Reading substitutions at a minibinder's interface with dUTP diphosphatase

The target is dUTP diphosphatase from Veillonella: MARTSTKKTQETEAITLNGEQVLIELLNDNAVIPEAKTDGAGCMDITIPMTVSVPPVTVQTKATEIPLGFKVVIPKGHTMRIQLRSSVGRDYPISLANIEGIVDEDFRGEVMLFVRNYSKHIVMLEQGMRVAQCWLEKTVPMTFVAGEVVEDTERGTESGSTGK

The starting design is a minibinder of 79 residues: MDKLKIAKNFEKEFVAEIKTWLKEEGVDKSFSNLSKKEKKELVIEFFNESYIKPSMVKAIVSNEEFLDEIVKELLIELK

In silico complex, binder last:
């Protein structure tokens, strides 16, 4: 019993990527591939694919979730970071609930923004608005090993400097 | 237009936020006693003070039927 049409397998032919390239899958017609604003920019602008309202934190303490309408494959040894664009942070009383979004190399879900509104007034972000920006960052693998920390440096115990 | 159609999808959110705003302004209990014109003027003031893009605000406040609908729902909610 043939349940599926195989016609689209030719279009899914393997895509060869450079080590810093990010595969992106758009999930709806309004989703937008992030683009650099200038050729000298270190960040790509993220556009929201739908209009959302963000109620004040005095009304709703949980962050408002904004699905970006895409999935990504982050290259091995990297994470993708997400922050609000500076103009958005300046002109709208919102912030990301986690301050900076982090998309790990093994994440395969839809990329989301989590925003809070710190004003007493409704915030409305329109479809097509460039709300955030993202960049790729290399990661250094880390594992913790439990053990006793020996005080082998003077600096290791100072939590601040009086300088005097 | 697309902006007004979008705005209508947020009617419940707008009504809830306006209700909260009227309470903070101290006029929630007197709202029903205002004239029809005065009720609309308060709703317009709310949108003018919002963090909503000006072109969207203009689409909302220039549509008398949508303003009438918001006022109607506010009267229900403020009972």
């Amino acid at each position: 019993m043939a349940r599926t049409s195989t016609k689209k397998t030719q279009e899914t032919e393997a895509i060869t990527l450079n080590g810093e390239q990010v595969l992106i899958e758009l999930l709806n017609d309004n989703a937008v591939i992030p683009e650099a604003k200038t050729d000298g920019a270190g960040c790509m602008d993220i556009t929201i694919p739908m209009t959302v309202s963000v109620p004040p934190v005095t009304v709703q303490t949980k962050a408002t979730e904004i699905p970006l309408g895409f999935k990504v494959v982050i290259p091995k040894g990297h994470t993708m970071r997400i922050q609000l664009r500076s103009s958005v942070g300046r002109d709208y009383p919102i912030s990301l609930a986690n301050i900076e979004g982090i998309v790990d190399e093994d994440f395969r879900g839809e990329v989301m923004l989590f925003v809070r509104n710190y004003s007493k007034h409704i915030v409305m972000l329109e479809q097509g608005m460039r709300v955030a920006q993202c960049w790729l960052e290399k990661t250094v693998p880390m594992t913790f090993v439990a053990g006793e920390v020996v005080e082998d440096t003077e600096r290791g115990t100072e939590s601040g400097s009086t300088g005097k | 237009m697309d902006k007004l159609k979008i705005a209508k999808n947020f009617e419940k959110e707008f009504v809830a936020e306006i209700k909260t705003w009227l309470k903070e302004e101290g006029v929630d209990k007197s709202f029903s006693n205002l004239s029809k014109k005065e009720k609309k003027e308060l709703v317009i003031e709310f949108f003018n003070e919002s963090y909503i893009k000006p072109s969207m605000v203009k689409a909302i406040v220039s549509n008398e039927e949508f303003l009438d609908e918001i006022v109607k729902e506010l009267l229900i909610e403020l009972k």

The site takes in target residues T51 to S53 and a stretch from H121 to E126, with P93 alongside. The binder approaches with helix 1, helix 3 and the loop leading to helix 4. In that loop, binder Y51 makes backbone-to-backbone hydrogen bonds with target I122 and M124, while binder K3 in helix 1 forms a salt bridge with target E126.

All structures and binding outcomes here are computational estimates, and none has been measured. Each variant carries one substitution and is compared with the incumbent, the best design so far.

The likely effect of E49G is that binding gets neither stronger nor weaker. Binder E49, in helix 3, rests against target H121, and glycine gives up most of that contact along with the side chain. The glutamate seems to contribute little in this setting, and the starting design remains the incumbent.

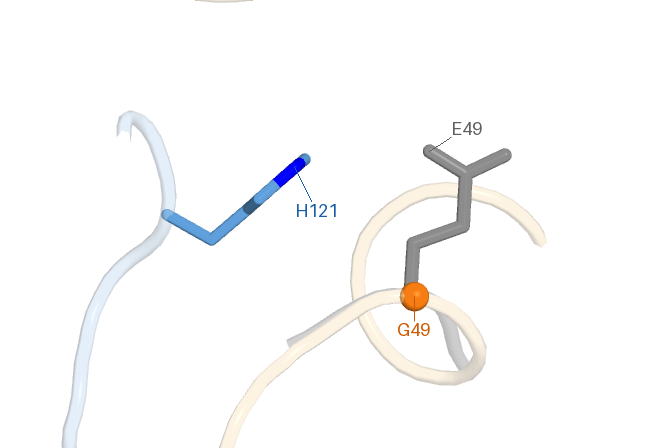
E49G beside target H121, with the old side chain in gray, the new in orange and target residues in blue, as in all the close-ups. Only one of the repeated predictions is pictured each time, with dashes for its possible hydrogen bonds; the description keeps to bonds found in a majority of the models.

Y51I on the binder: predicted binding is down against the incumbent. Besides its backbone hydrogen bonds, this loop tyrosine lays its ring against target P93, H121 and V123. The isoleucine variant cannot be placed reliably on the target. Isoleucine has the same backbone groups, so the likelier problem is that a short, branched side chain cannot replace the broad ring. Y51 stays.

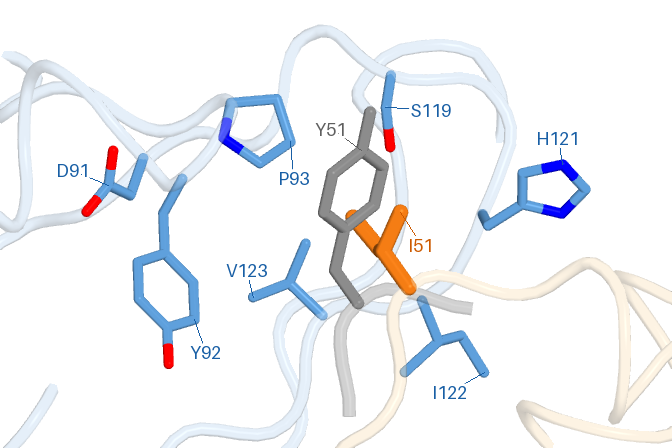
Y51I among target residues including P93, H121, I122 and V123.

With F46Y in place, the target is predicted to be engaged better than by the incumbent. In helix 3, binder F46 contacts target I122. Tyrosine keeps that contact, reaches H121 and hydrogen-bonds to the I122 backbone. Elsewhere, binder E17 meets target V59 and binder E49 hydrogen-bonds to H121, although binder Y51 loses touch with H121. The added hydroxyl plausibly helps by finding a polar partner at no cost to the ring's packing. This variant becomes the incumbent.

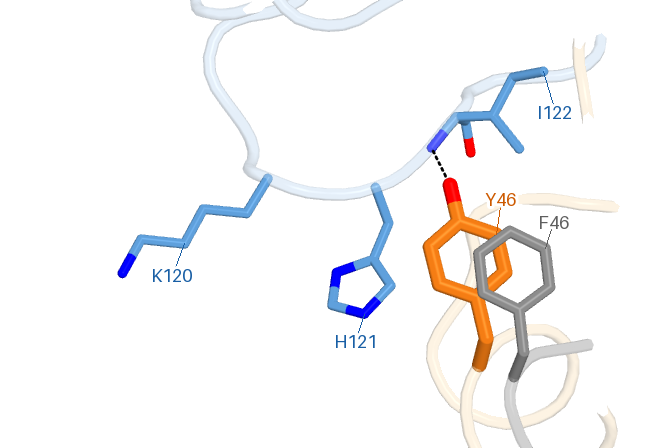
F46Y with target K120, H121 and I122.

The likely effect of I52L is that binding gets much weaker. Binder I52, in the loop, sits against the nonpolar side chains of target I122 and M124, and with leucine no dependable pose emerges. The two residues are isomers that differ in where they branch, so shape may matter in this design, but there are no new contacts from which to judge. The substitution is dropped.

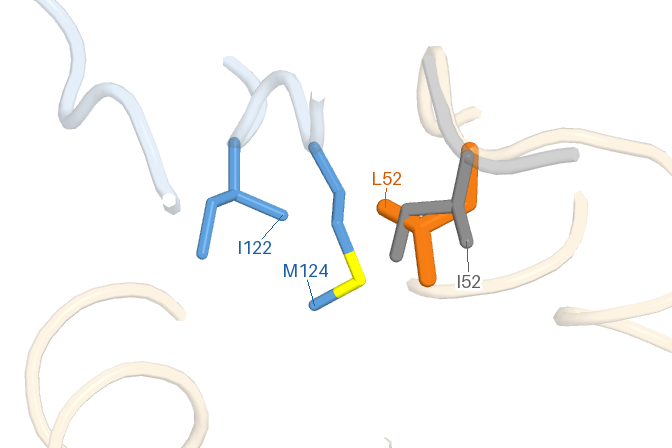
I52L with target I122 and M124.

E24L on the binder: predicted binding is level with the incumbent. E24, in helix 1, only grazes target T58 and K120. Leucine settles against T58, and binder W21 gains a hydrogen bond to target H121. These additions at the rim of the interface bring no clear benefit, so E24 is retained.

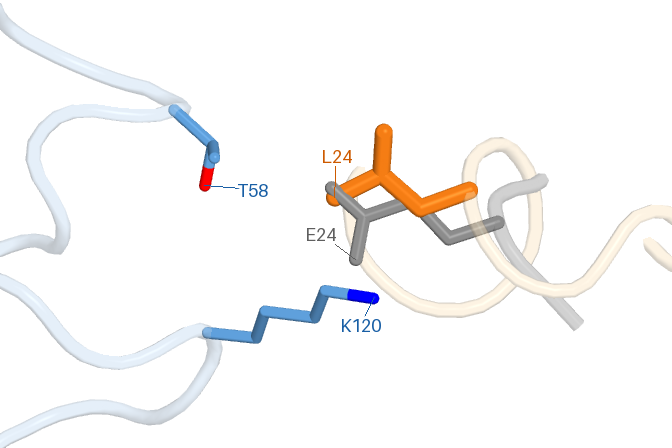
E24L with target T58 and K120.

With S50Y in place, the target is predicted to be engaged far worse than by the incumbent. Binder S50 lies in the loop just before Y51 and brushes target H121 and I122. The tyrosine variant has no convincing placement. Light contact need not mean spare room, and a large ring may crowd the neighboring backbone pairing. Serine is kept.

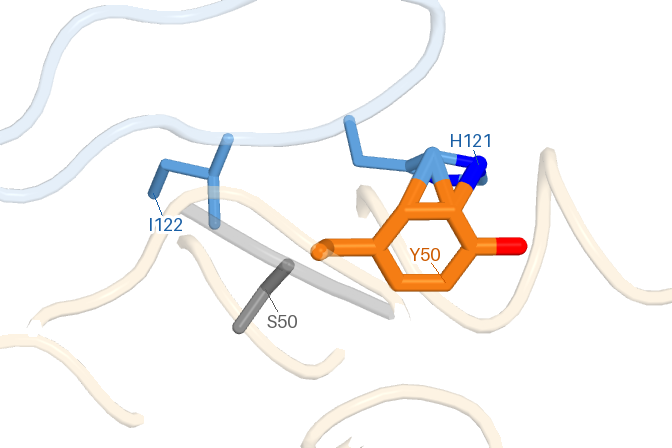
S50Y with target H121 and I122.

The likely effect of F14W is that binding gets much stronger. Binder F14, in helix 1, covers target I122 and M124. Tryptophan does the same and adds a hydrogen bond to target S53, which its indole NH permits and phenylalanine cannot make. A larger ring with a donor appears well matched to a nonpolar patch bordered by a hydroxyl.

The surroundings shift too. Binder T20 reaches target T58, binder F47 reaches I122, and binder Y46 hydrogen-bonds to the backbone of target K120. The K3 salt bridge disappears, as do the contacts of binder E17 with I122 and binder M56 with E126. The new incumbent carries F46Y/F14W.

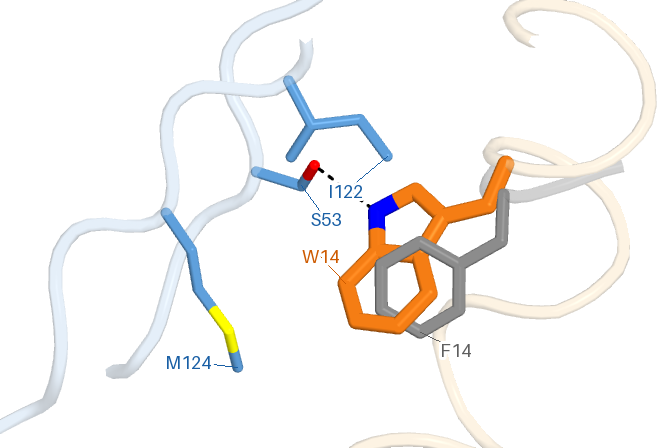
F14W with target S53, I122 and M124.

E17Y on the binder: predicted binding is sharply up against the incumbent. E17, a turn further along helix 1, now lies against target P55, P56 and V59, and tyrosine touches the same residues. The partners are unchanged, so the gain probably comes from chemistry: prolines and valine offer a carboxylate little, whereas an aromatic face fits well against them. Binder F10 loses target V52 and binder Y46 loses its bond to the I122 backbone. The incumbent becomes F46Y/F14W/E17Y.

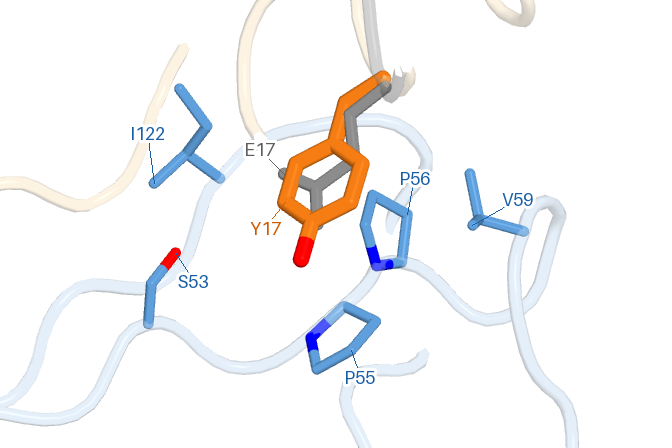
E17Y with target S53, P55, P56, V59 and I122.

With I52Y in place, the target is predicted to be engaged far worse than by the incumbent. Tyrosine preserves the loop's contacts with target I122 and M124 and adds V123, while binder Y17 reaches I122 and binder W21 reaches H121. However, the hydrogen bond that binder S50 by now makes to the I122 backbone is lost. The bulky ring may push the loop out of position, a cost that extra contacts do not repay. I52 stays.

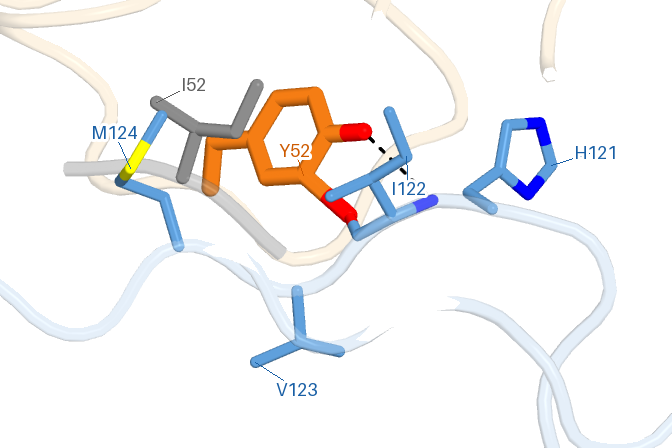
I52Y with target H121, I122, V123 and M124.

The likely effect of E24L, tried on the present incumbent, is that binding is essentially unchanged. Glutamate barely reaches target K120, whereas leucine leans on both T58 and K120, and binder F10 regains target V52. As before, added nonpolar contact at this end of helix 1 seems to count for little, and it is not adopted.

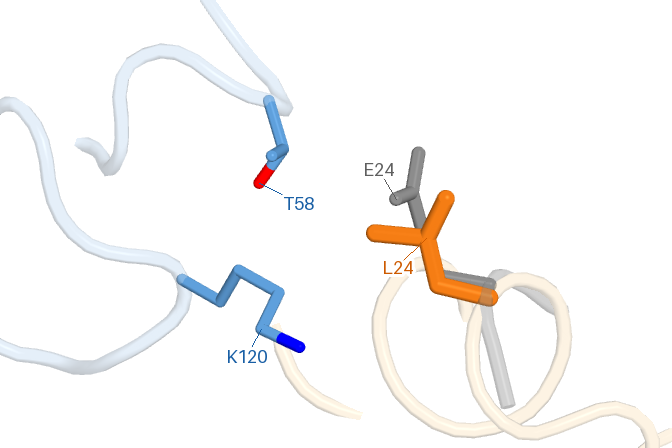
E24L with target T58 and K120.

F10D on the binder: predicted binding is sharply down against the incumbent. The F10 ring in helix 1 spans target T51, S53 and M124, but aspartate holds no lasting contact, and binder W14 loses its hydrogen bond to S53. Binder Y17 gains target I122, binder E24 gains K120 and binder Y46 recovers its bond to the I122 backbone, without rescuing the variant. A short, charged side chain probably leaves M124 less covered and W14 less supported. F10 is kept.

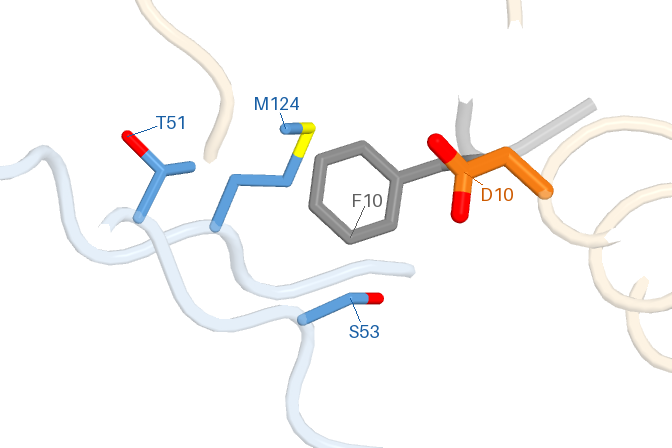
F10D with target T51, S53 and M124.

With I6F in place, the target is predicted to be engaged worse than by the incumbent. Binder I6, early in helix 1, only skims target T51 and M124, and phenylalanine makes fuller contact with both. The contacts do not explain the decline, and isoleucine is retained.

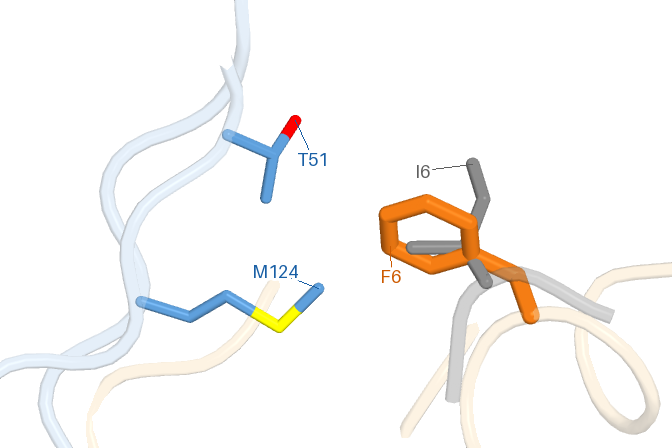
I6F with target T51 and M124.

The likely effect of S50Y on the present incumbent is that binding gets much weaker. The loop serine now nestles against target I122 and hydrogen-bonds to its backbone. Tyrosine again leaves the binder without a reliable pose. Since it did so even when serine made little contact, bulk is a more consistent explanation than the lost bond alone. S50 stays.

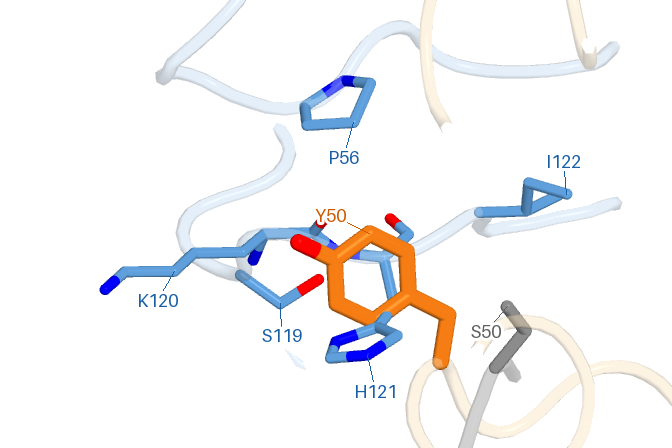
S50Y laid onto the earlier design's pose, with target P56, S119, K120, H121 and I122.

T20V on the binder: predicted binding is flat against the incumbent. In helix 1, threonine and valine both contact target T58 and V59, and the variant restores the contact of binder F10 with target V52. Valine is nearly the same shape, with a methyl replacing the hydroxyl, which suggests that the hydroxyl is dispensable. With nothing gained, T20 remains.

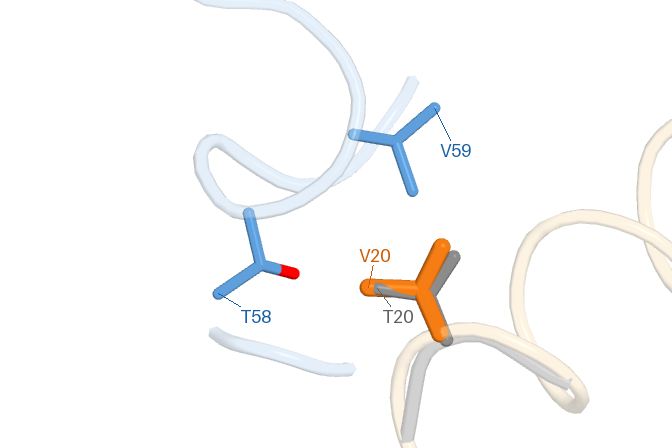
T20V with target T58 and V59.

With W21Q in place, the target is predicted to be engaged far worse than by the incumbent. Binder W21, in helix 1, hardly meets target K120 and H121, while glutamine hydrogen-bonds to the K120 backbone. The K3 salt bridge and the contact of F10 with target V52 return, and binder Y17 hydrogen-bonds to H121. Yet Y17 leaves target P55 and V59, and binder W14 loses its bond to S53. W21 may therefore work indirectly, holding the other rings of helix 1 in position. It is kept.

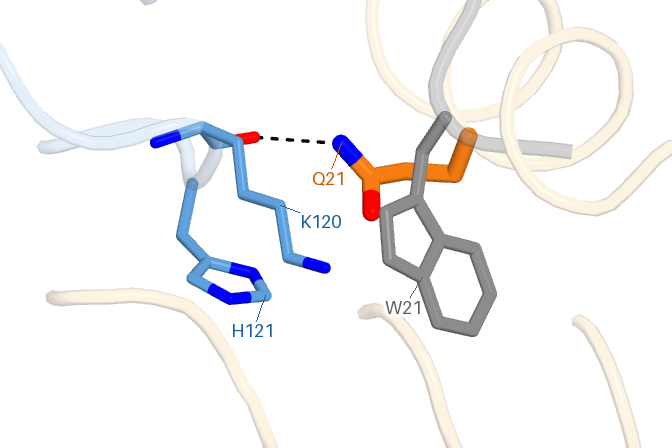
W21Q with target K120 and H121.

The likely effect of I52L on the present incumbent is that binding gets neither stronger nor weaker. Leucine takes over the loop's contacts with target I122 and M124. Earlier, the same substitution brought a large predicted loss, so isoleucine's branching cannot be a strict requirement. Perhaps W14 and Y17 now anchor the binder well enough to absorb a small change in shape. The incumbent stands.

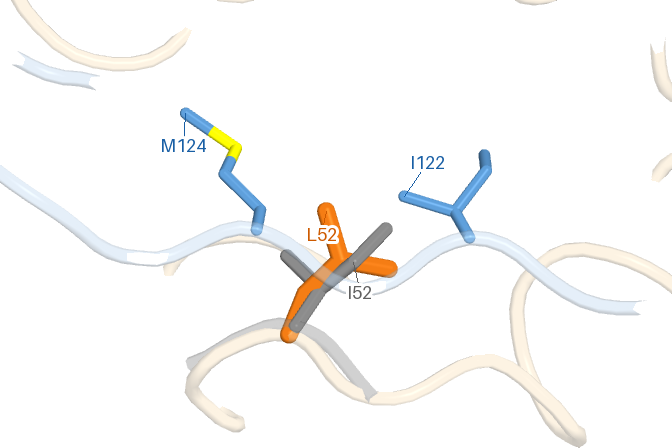
I52L with target I122 and M124.

Y17F on the binder: predicted binding is about equal to the incumbent's. Phenylalanine keeps the helix 1 contacts with target P55, P56 and V59 and adds I122, while binder F10 again meets target V52. Removing the hydroxyl has no clear cost, which supports the view that the ring is what improves on glutamate. Y17 is retained.

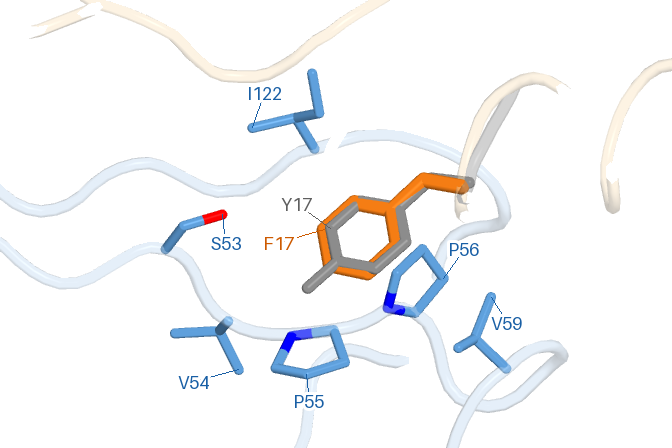
Y17F with target S53, V54, P55, P56, V59 and I122.

The best design overall is F46Y/F14W/E17Y, which has a confidently modelled interface and is predicted to bind far better than the start: MDKLKIAKNFEKEWVAYIKTWLKEEGVDKSFSNLSKKEKKELVIEYFNESYIKPSMVKAIVSNEEFLDEIVKELLIELK

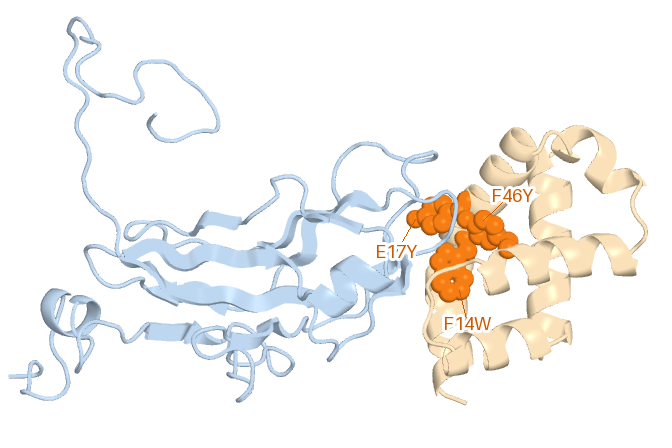
The final complex, with the target in pale blue, the binder in pale orange and the side chains that differ from the start as orange spheres.

For this target, the predictions favor a row of aromatic side chains along binder helix 1: F10 over target T51, S53 and M124, W14 covering I122 and M124 while hydrogen-bonding to S53, and tyrosine or phenylalanine at 17 against P55, P56 and V59. Tryptophan is preferred to glutamine at 21, despite little direct contact. In helix 3, tyrosine at 46 combines packing on target I122 with a hydrogen bond to the nearby backbone.

In the binder's loop, the predictions favor a small serine at 50, a tyrosine at 51 whose backbone pairs with target I122 and M124, and a medium-sized aliphatic side chain at 52, where isoleucine is more dependable than leucine. Positions 20, 24 and 49 tolerate the substitutions tried, and the K3 salt bridge appears dispensable. The choices to avoid are acidic side chains at 10 and 17, isoleucine at 51, and bulky rings at 6, 50 and 52.